Designing a minibinder against a Mycenaceae spore coat protein U domain

The surface our binder covers is a patch of short strands and neighbouring loops, with aromatic, aliphatic and charged side chains close together. It belongs to a spore coat protein U domain-containing protein from Mycenaceae. Nothing here is measured in a lab; the structures and the effect of every edit are computer predictions.

Here is the target: MHFSTTALFTALFAATSALAQTGFCPEAARFGGVKISPSTLSPGETFTVMANLTCAVQLGNTPTFLDYYVDGTATHAISGPVLIARRTYNGTAAAPVDIFPVKLPEWFYFTDATYAFRMVNSFARAGPTGESVITSGSISVAMNITGI

And here is our starting binder, 89 residues long: KRYIPSPDNEVLEEPLFIRYENGEQVSLGILFFRDKDGNLKAAVIVETPDGVRSFLAELPEDADLNAVIEELEAKWLSDIEEFPGLKEI

Modelled complex:
């Protein structure tokens, strides 16, 4: 875990750094990026969340909170969003990331649903008169839930 | 064994509560639904480091779902058997 986490940090950071090396953070990355590993898993399995906040920070959207959800849509129902983890952001300029393990909880998943794992970045920005305004935005990745 | 949702059921709510007890993730999952005959039911999953326990309850038609949630949340780690009508499956 120790060295694997560090290597994953470096790989995720290197990929995001390639985007940032052009002086360019695309609008799609303004709230950050997220990956999960594995992205195919069953309830009760632990997966690693890997959030890269490089572009969020560069564009002035440094998180106060990062909230992580699972949601799904089936033909006959909407599932979630359910809060999986609520975190304060503790990234640094050298490691603008949030990386942690979490167990996919035992819950009532629908076999015909398409699931996503969603990161919501809540951040403060100055309002028109200098007051602090809480704003949020999200990004998601596919999550394939099996064994249900 | 756990309750598997059916397309024939009308899903009403599916709350999920996650806590950390001594650094370990524990959870309470609830599914409120009407079966194909219209009967109001709750399926419940409790996950702790000791394992997963699953339950099913038939609810009165006039059940207050928020009150059921509060009672389950209060009892799920130690006193789940005190919830009326809850049968482990």
């Amino acid at each position: 875990m120790h060295f694997s986490t560090t290597a994953l940090f470096t790989a995720l950071f290197a990929a995001t750094s390639a985007l940032a090396q052009t002086g360019f953070c695309p609008e799609a990355a303004r709230f950050g990026g997220v990956k999960i590993s594995p992205s195919t898993l069953s309830p009760g399995e632990t997966f690693t969340v890997m959030a890269n906040l490089t572009c969020a920070v560069q564009l002035g959207n440094t998180p106060t909170f990062l909230d992580y959800y699972v949601d799904g849509t089936a033909t006959h129902a909407i599932s979630g969003p359910v809060l999986i983890a609520r975190r304060t952001y503790n990234g640094t300029a050298a490691a603008p990331v949030d990386i942690f393990p979490v167990k996919l909880p035992e819950w009532f998943y629908f076999t015909d649903a398409t699931y996503a794992f969603r990161m919501v970045n809540s951040f403060a920005r100055a309002g028109p008169t200098g007051e602090s305004v809480i704003t949020s935005g999200s990004i998601s990745v596919a999550m394939n839930i099996t064994g249900i | 064994k756990r309750y598997i949702p059916s397309p024939d059921n009308e899903v009403l709510e599916e709350p999920l509560f996650i806590r950390y007890e001594n650094g370990e993730q524990v959870s309470l999952g609830i599914l409120f639904f009407r079966d194909k005959d219209g009967n109001l039911k709750a399926a419940v999953i409790v996950e702790t480091p000791d394992g997963v326990r699953s339950f099913l309850a038939e609810l009165p038609e006039d059940a207050d779902l928020n009150a059921v949630i509060e009672e389950l949340e209060a009892k799920w780690l130690s006193d789940i058997e005190e919830f009326p009508g809850l049968k482990e499956i």

Each round edits the current lead, initially this starting binder, and is judged against it. Edited residues are always the binder's, and the residues they touch are the target's.

We begin with E14N, in the binder's first strand. E14 hydrogen bonds to the target's S79, rests against S79, W107 and F110, and bonds to W107 through its backbone. The edit is expected to enhance affinity, and becomes the current lead. N14 gives up S79 but adds hydrogen bonds to W107 and the F108 backbone. A shorter, neutral amide probably suits these aromatic surroundings better than a carboxylate.

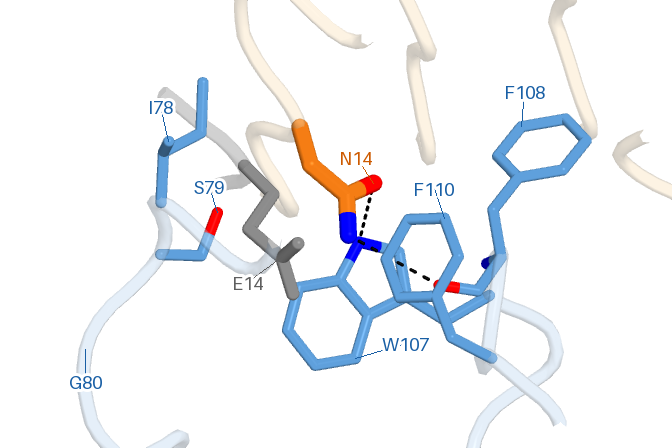
E14N near the target's S79, W107, F108 and F110, with the old side chain gray, the new one orange and target residues blue. Each close-up shows one of several predicted models, with close polar atoms joined by dashes; the description keeps to bonds found in a majority of the models.

Round two is Y3D+P5E+L31A+V52L. Y3, P5 and L31 all lie against the target's F108, the latter two also against F110, while V52 touches E106. Together, the edits are expected to reduce affinity sharply. D3 and E5 find no stable partner, A31 loses F110, and L52 stays on E106. Stripping nonpolar cover from the rings is a plausible cause, though we cannot single out an edit.

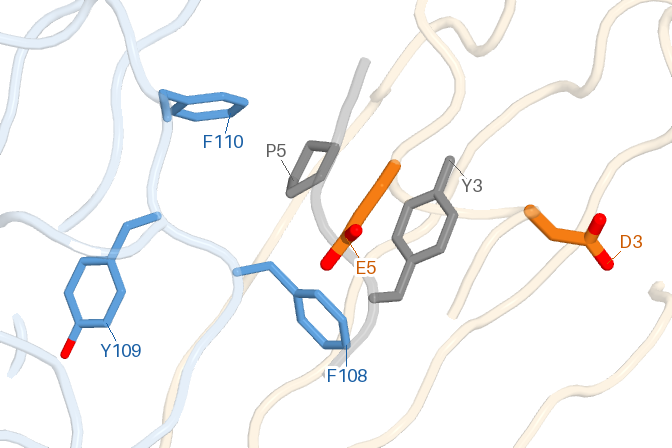
Y3D and P5E beside the target's F108, Y109 and F110.

Next, Q25N shortens a second-strand residue that leans on the target's K103. This is expected to reduce affinity greatly. N25 loses the contact, the binder shifts, and hydrogen bonds from its R2 and N14 to W107 disappear. Glutamine's extra reach may help hold the binder in position.

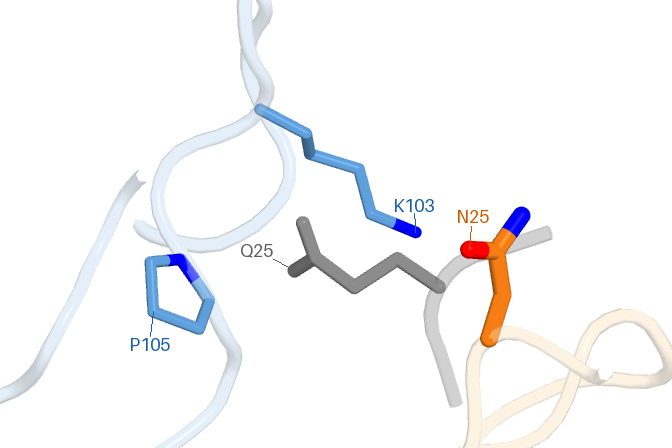
Q25N with the target's K103 and P105.

Round four tries E13Q+N14V+P15Y+Q25V. E13 grazes the target's I78, N14 bonds to W107 and F108, P15 bonds to W107 through its backbone, and Q25 meets K103. The combination is expected to reduce affinity drastically. The binder has no reliable predicted placement, so we cannot read new contacts or apportion blame.

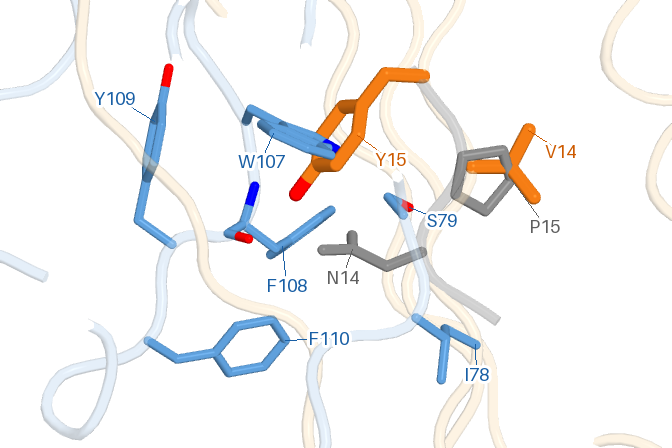
N14V and P15Y, overlaid on the earlier pose, near the target's S79, W107 and F110.

Now consider A43V, in the third strand, where alanine sits against the target's F108. We can expect this to reduce affinity severely. Valine still touches F108, but the binder's P5 loses F110. There seems to be little room for a larger side chain.

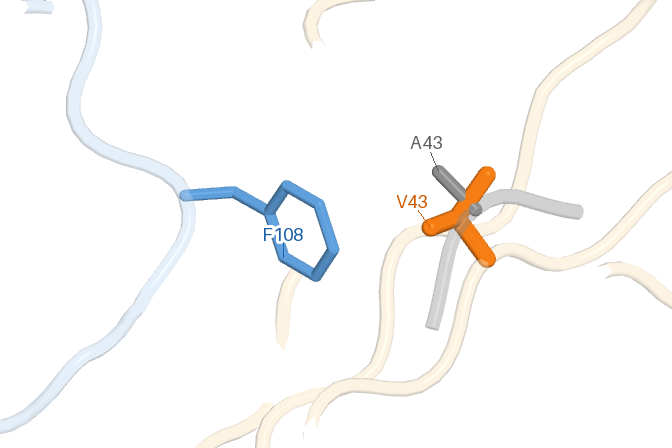
A43V against the target's F108.

R2V replaces a loop arginine that forms a salt bridge with the target's E106 and a hydrogen bond to the W107 backbone. Affinity is expected to stay about the same, so the current lead stands. Valine settles against F108, perhaps making up for the lost polar bonds.

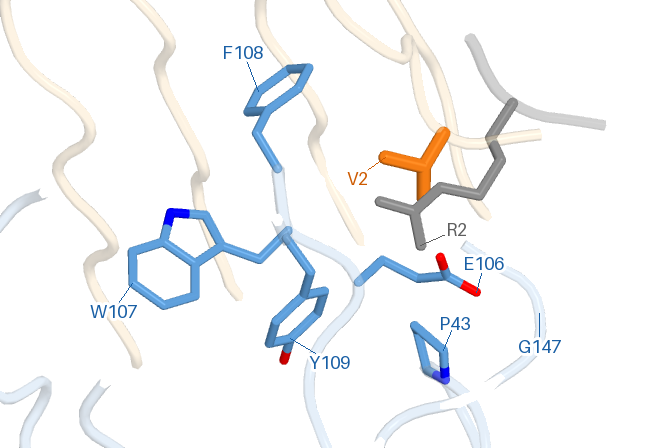
R2V near the target's E106, W107 and F108.

With I45R, we change a third-strand residue lying across the target's E106 and F108. Little change in affinity is expected, and the edit is not kept. R45 retains both contacts and bonds to the W107 backbone, while the binder's R2 loses that bond. It looks like an even trade.

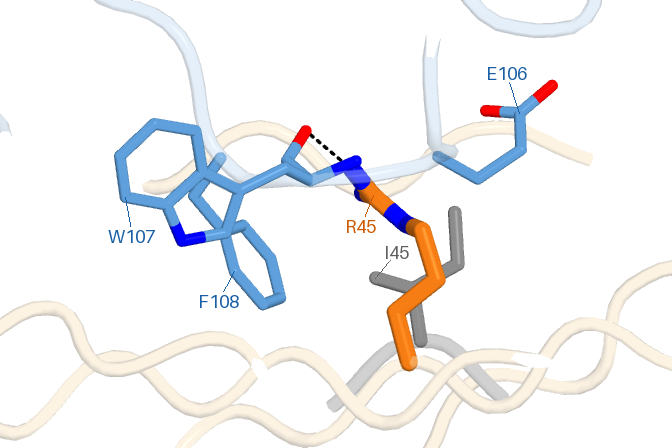
I45R beside the target's E106, W107 and F108.

Round eight is Y20W, at a first-strand tyrosine that hydrogen bonds to the backbone of the target's I84. It is expected to leave affinity essentially unchanged, and tyrosine stays. Tryptophan presses against I84 instead, so nonpolar contact apparently substitutes for the bond.

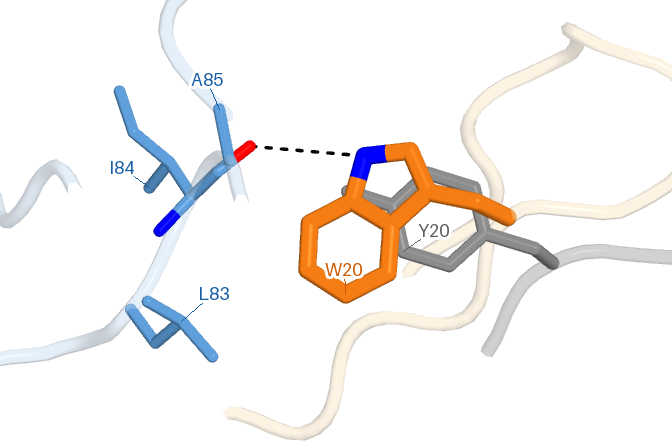
Y20W alongside the target's L83, I84 and A85.

Then comes S27K, in the second strand, where serine just brushes the target's E106. The edit is expected to reduce affinity. Lysine forms no salt bridge and merely skims P105, while the binder's I18 loses its contact with P105. The long side chain may disturb the packing nearby.

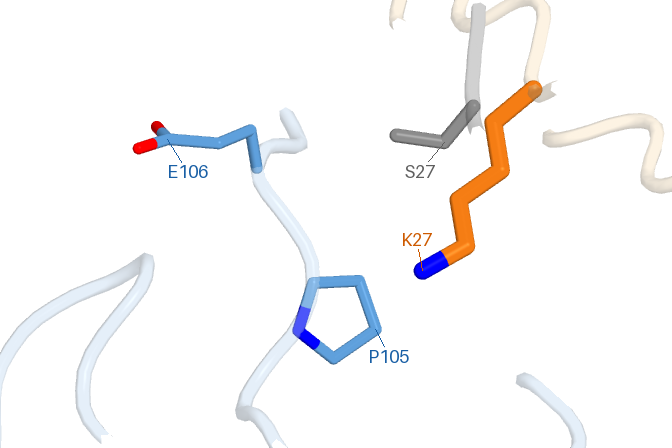
S27K near the target's P105 and E106.

L16D puts a charge in the first strand, where leucine nestles against the target's V82, P105 and W107. This is expected to enhance affinity, and we carry it forward. D16 hydrogen bonds to S79 and still touches W107. The binder's F17, I18 and S27 now engage W107, while N14 lets go of it. The strand seems to settle into a new alignment, which may matter more than the aspartate's own bond.

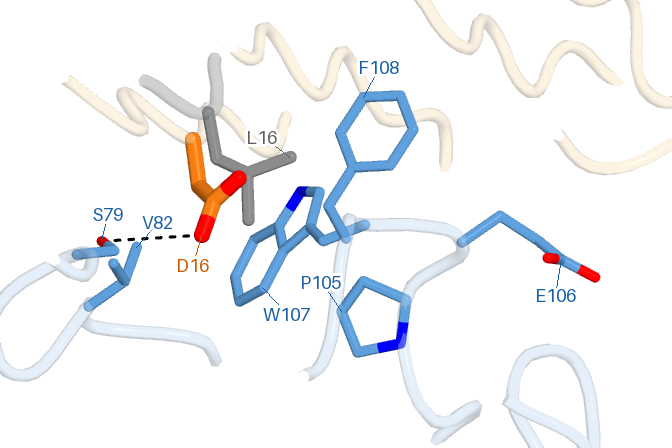
L16D among the target's S79, V82, P105 and W107.

Next door, P15V replaces a proline that now has no lasting contact with the target. It is expected to enhance affinity, and joins the current lead. Valine only grazes S79, and the binder's P5 loses F110, so contacts explain little. Valine generally suits a strand better than proline does, which may be the benefit.

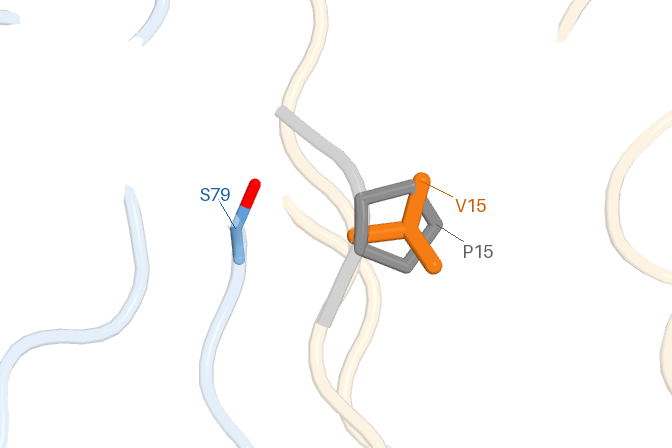
V15, from the edit P15V, beside the target's S79.

Round twelve, A43W, returns to the alanine facing the target's F108. Tryptophan is expected to reduce affinity dramatically. No convincing placement of the binder emerges. Taken with valine, this suggests that the target's ring needs the space that alanine leaves open.

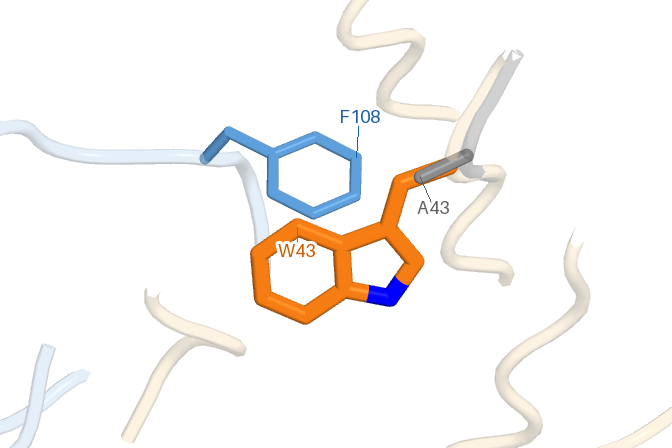
A43W, overlaid on the earlier pose, with the target's F108.

I4T changes a loop residue that lightly touches the target's G147 and I148. No real difference in affinity is expected, and the current lead is retained. Threonine rests on I148, a peripheral contact that seems to count for little.

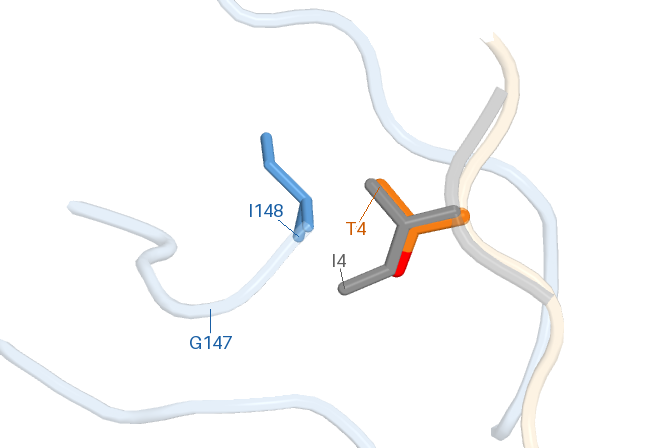
I4T near the target's G147 and I148.

For R2M, we revisit the arginine, which now touches the target's P43 as well as bonding to E106 and W107. Methionine is expected to reduce affinity. It holds no steady contact, so unlike valine in the earlier lead, it apparently offers nothing in exchange for the lost bonds.

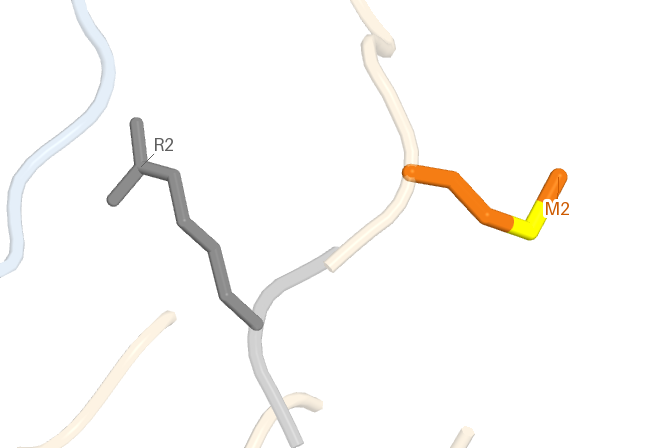
R2M, with the old binder overlaid on the new pose and no target residue close enough to draw.

Round fifteen tests N14V alone. By now, N14 lies against the target's I78, S79 and F110 and hydrogen bonds to the S79 backbone. Affinity is expected to hold roughly level, and we keep asparagine. Valine preserves the packing without the bonds, suggesting that fit matters most in this arrangement. Since the lead has changed, this does not settle its role in round four.

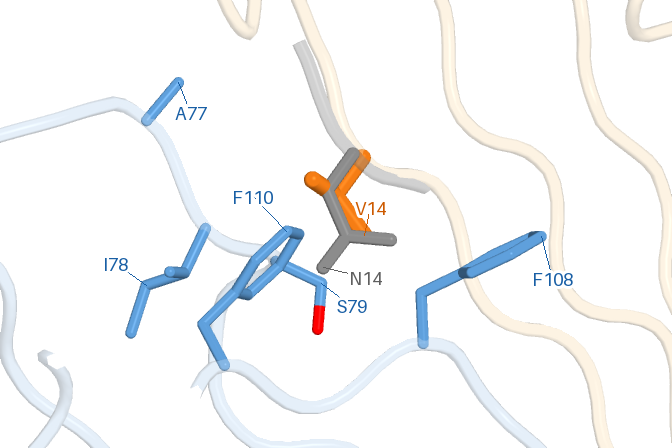
N14V beside the target's I78, S79 and F110.

R2H again replaces the arginine that meets the target's P43, E106 and W107. We expect this edit to reduce affinity. Histidine makes no lasting contact; shorter and mostly uncharged, it probably cannot reproduce the salt bridge.

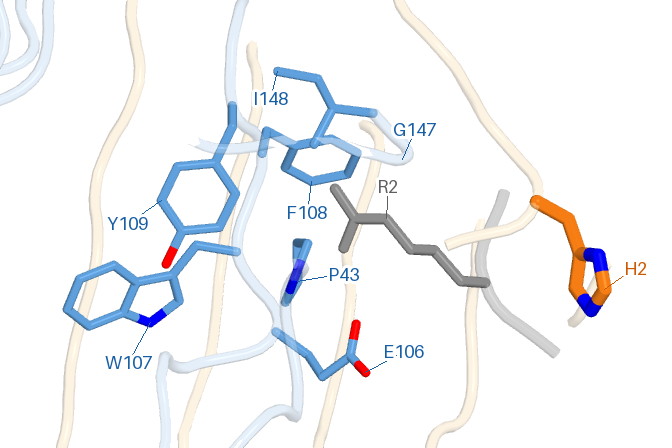
R2H near the target's P43, E106 and W107.

Round seventeen combines I4T+V11R+F32L+L77D. I4 skims the target's G147 and I148, and V11, in the first strand, touches H76 and F110. The binder's F32, in the second strand, and L77, in a helix, have no stable target contacts. The set is expected to enhance affinity, and all four edits enter the current lead. R11 keeps valine's partners, packs against the target's A77, bonds to its backbone and forms a salt bridge with D112. T4 rests on I148, while L32 and D77 still make no contact. Arginine is a tempting explanation, especially as I4T alone changed little, but it is never tested separately.

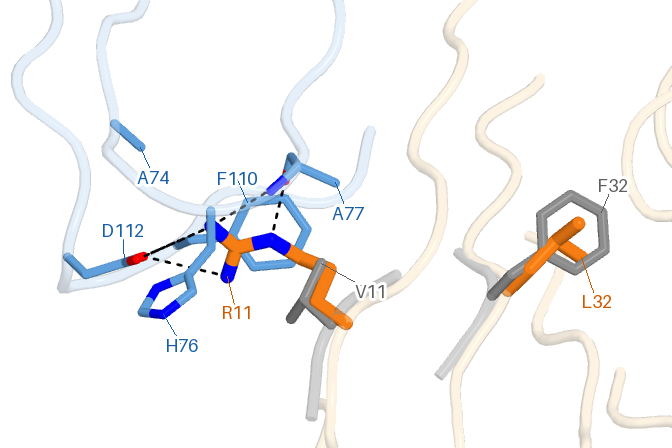
V11R and F32L, with the target's H76, A77, F110 and D112.

Now take I45Y, at the isoleucine spanning the target's E106 and F108. It is expected to reduce affinity substantially. Tyrosine adds contact with W107, but the binder's Y3 loses F108, and R11 loses its packing on H76 and A77. A rigid ring may displace the binder where flexible arginine could adapt.

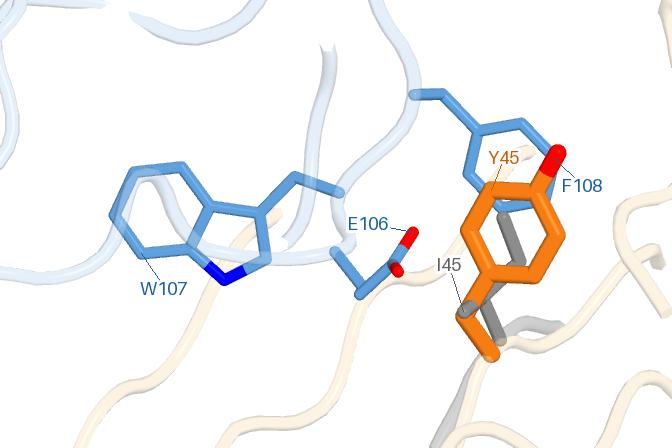
I45Y against the target's E106, W107 and F108.

G29F adds a ring in the second strand, where glycine lies just within reach of the target's W107 and F108. The edit is expected to reduce affinity steeply. The prediction cannot place the binder with confidence, plausibly because phenylalanine fills space the target's rings need.

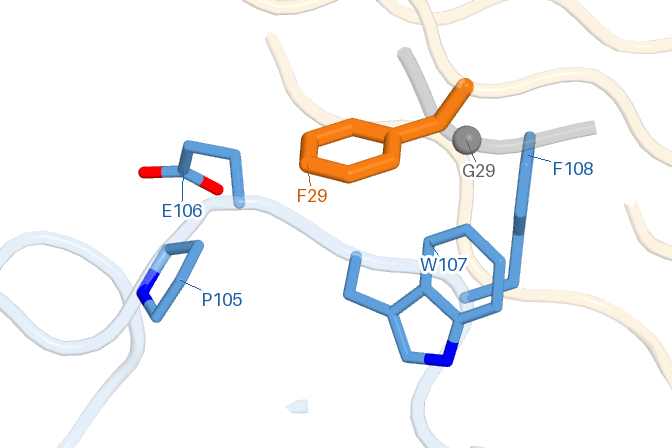
G29F near the target's P105, E106, W107 and F108.

That leaves the round seventeen design as our best, carrying I4T+V11R+N14 from E14N, together with P15V+L16D+F32L+L77D. Its modelled interface is confident, and its predicted affinity is far better than the starting binder's.

Here is its sequence: KRYTPSPDNERLENVDFIRYENGEQVSLGILLFRDKDGNLKAAVIVETPDGVRSFLAELPEDADLNAVIEELEAKWDSDIEEFPGLKEI

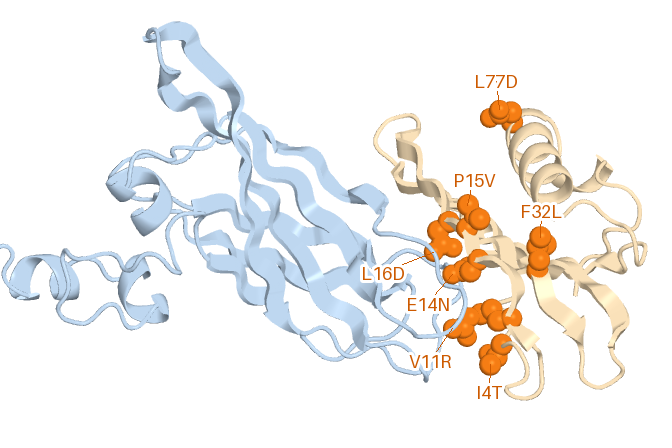
The final complex, with the target pale blue, the binder pale orange and side chains that differ from the start as orange spheres.

So what does this target want? The predictions favor nonpolar cover for its W107, F108 and F110, supplied by the binder's Y3, P5, I18, L31 and I45, with small residues at 29 and 43 leaving room. They favor a first strand that bonds to the target's S79 and W107, with asparagine or valine at 14, valine at 15 and aspartate at 16, and an aromatic residue at 20 beside I84. Around that centre, they favor long polar side chains: the binder's Q25 and E47 at the target's K103, R2 at E106 and, more tentatively, R11 at D112.

They disfavor bulk at binder positions 29 and 43, tyrosine at 45, lysine at 27, a shorter residue at 25, and replacing R2 without a compensating contact. Acids at 3 and 5, beside the target's rings, are suspect too, though they were tried only alongside other edits.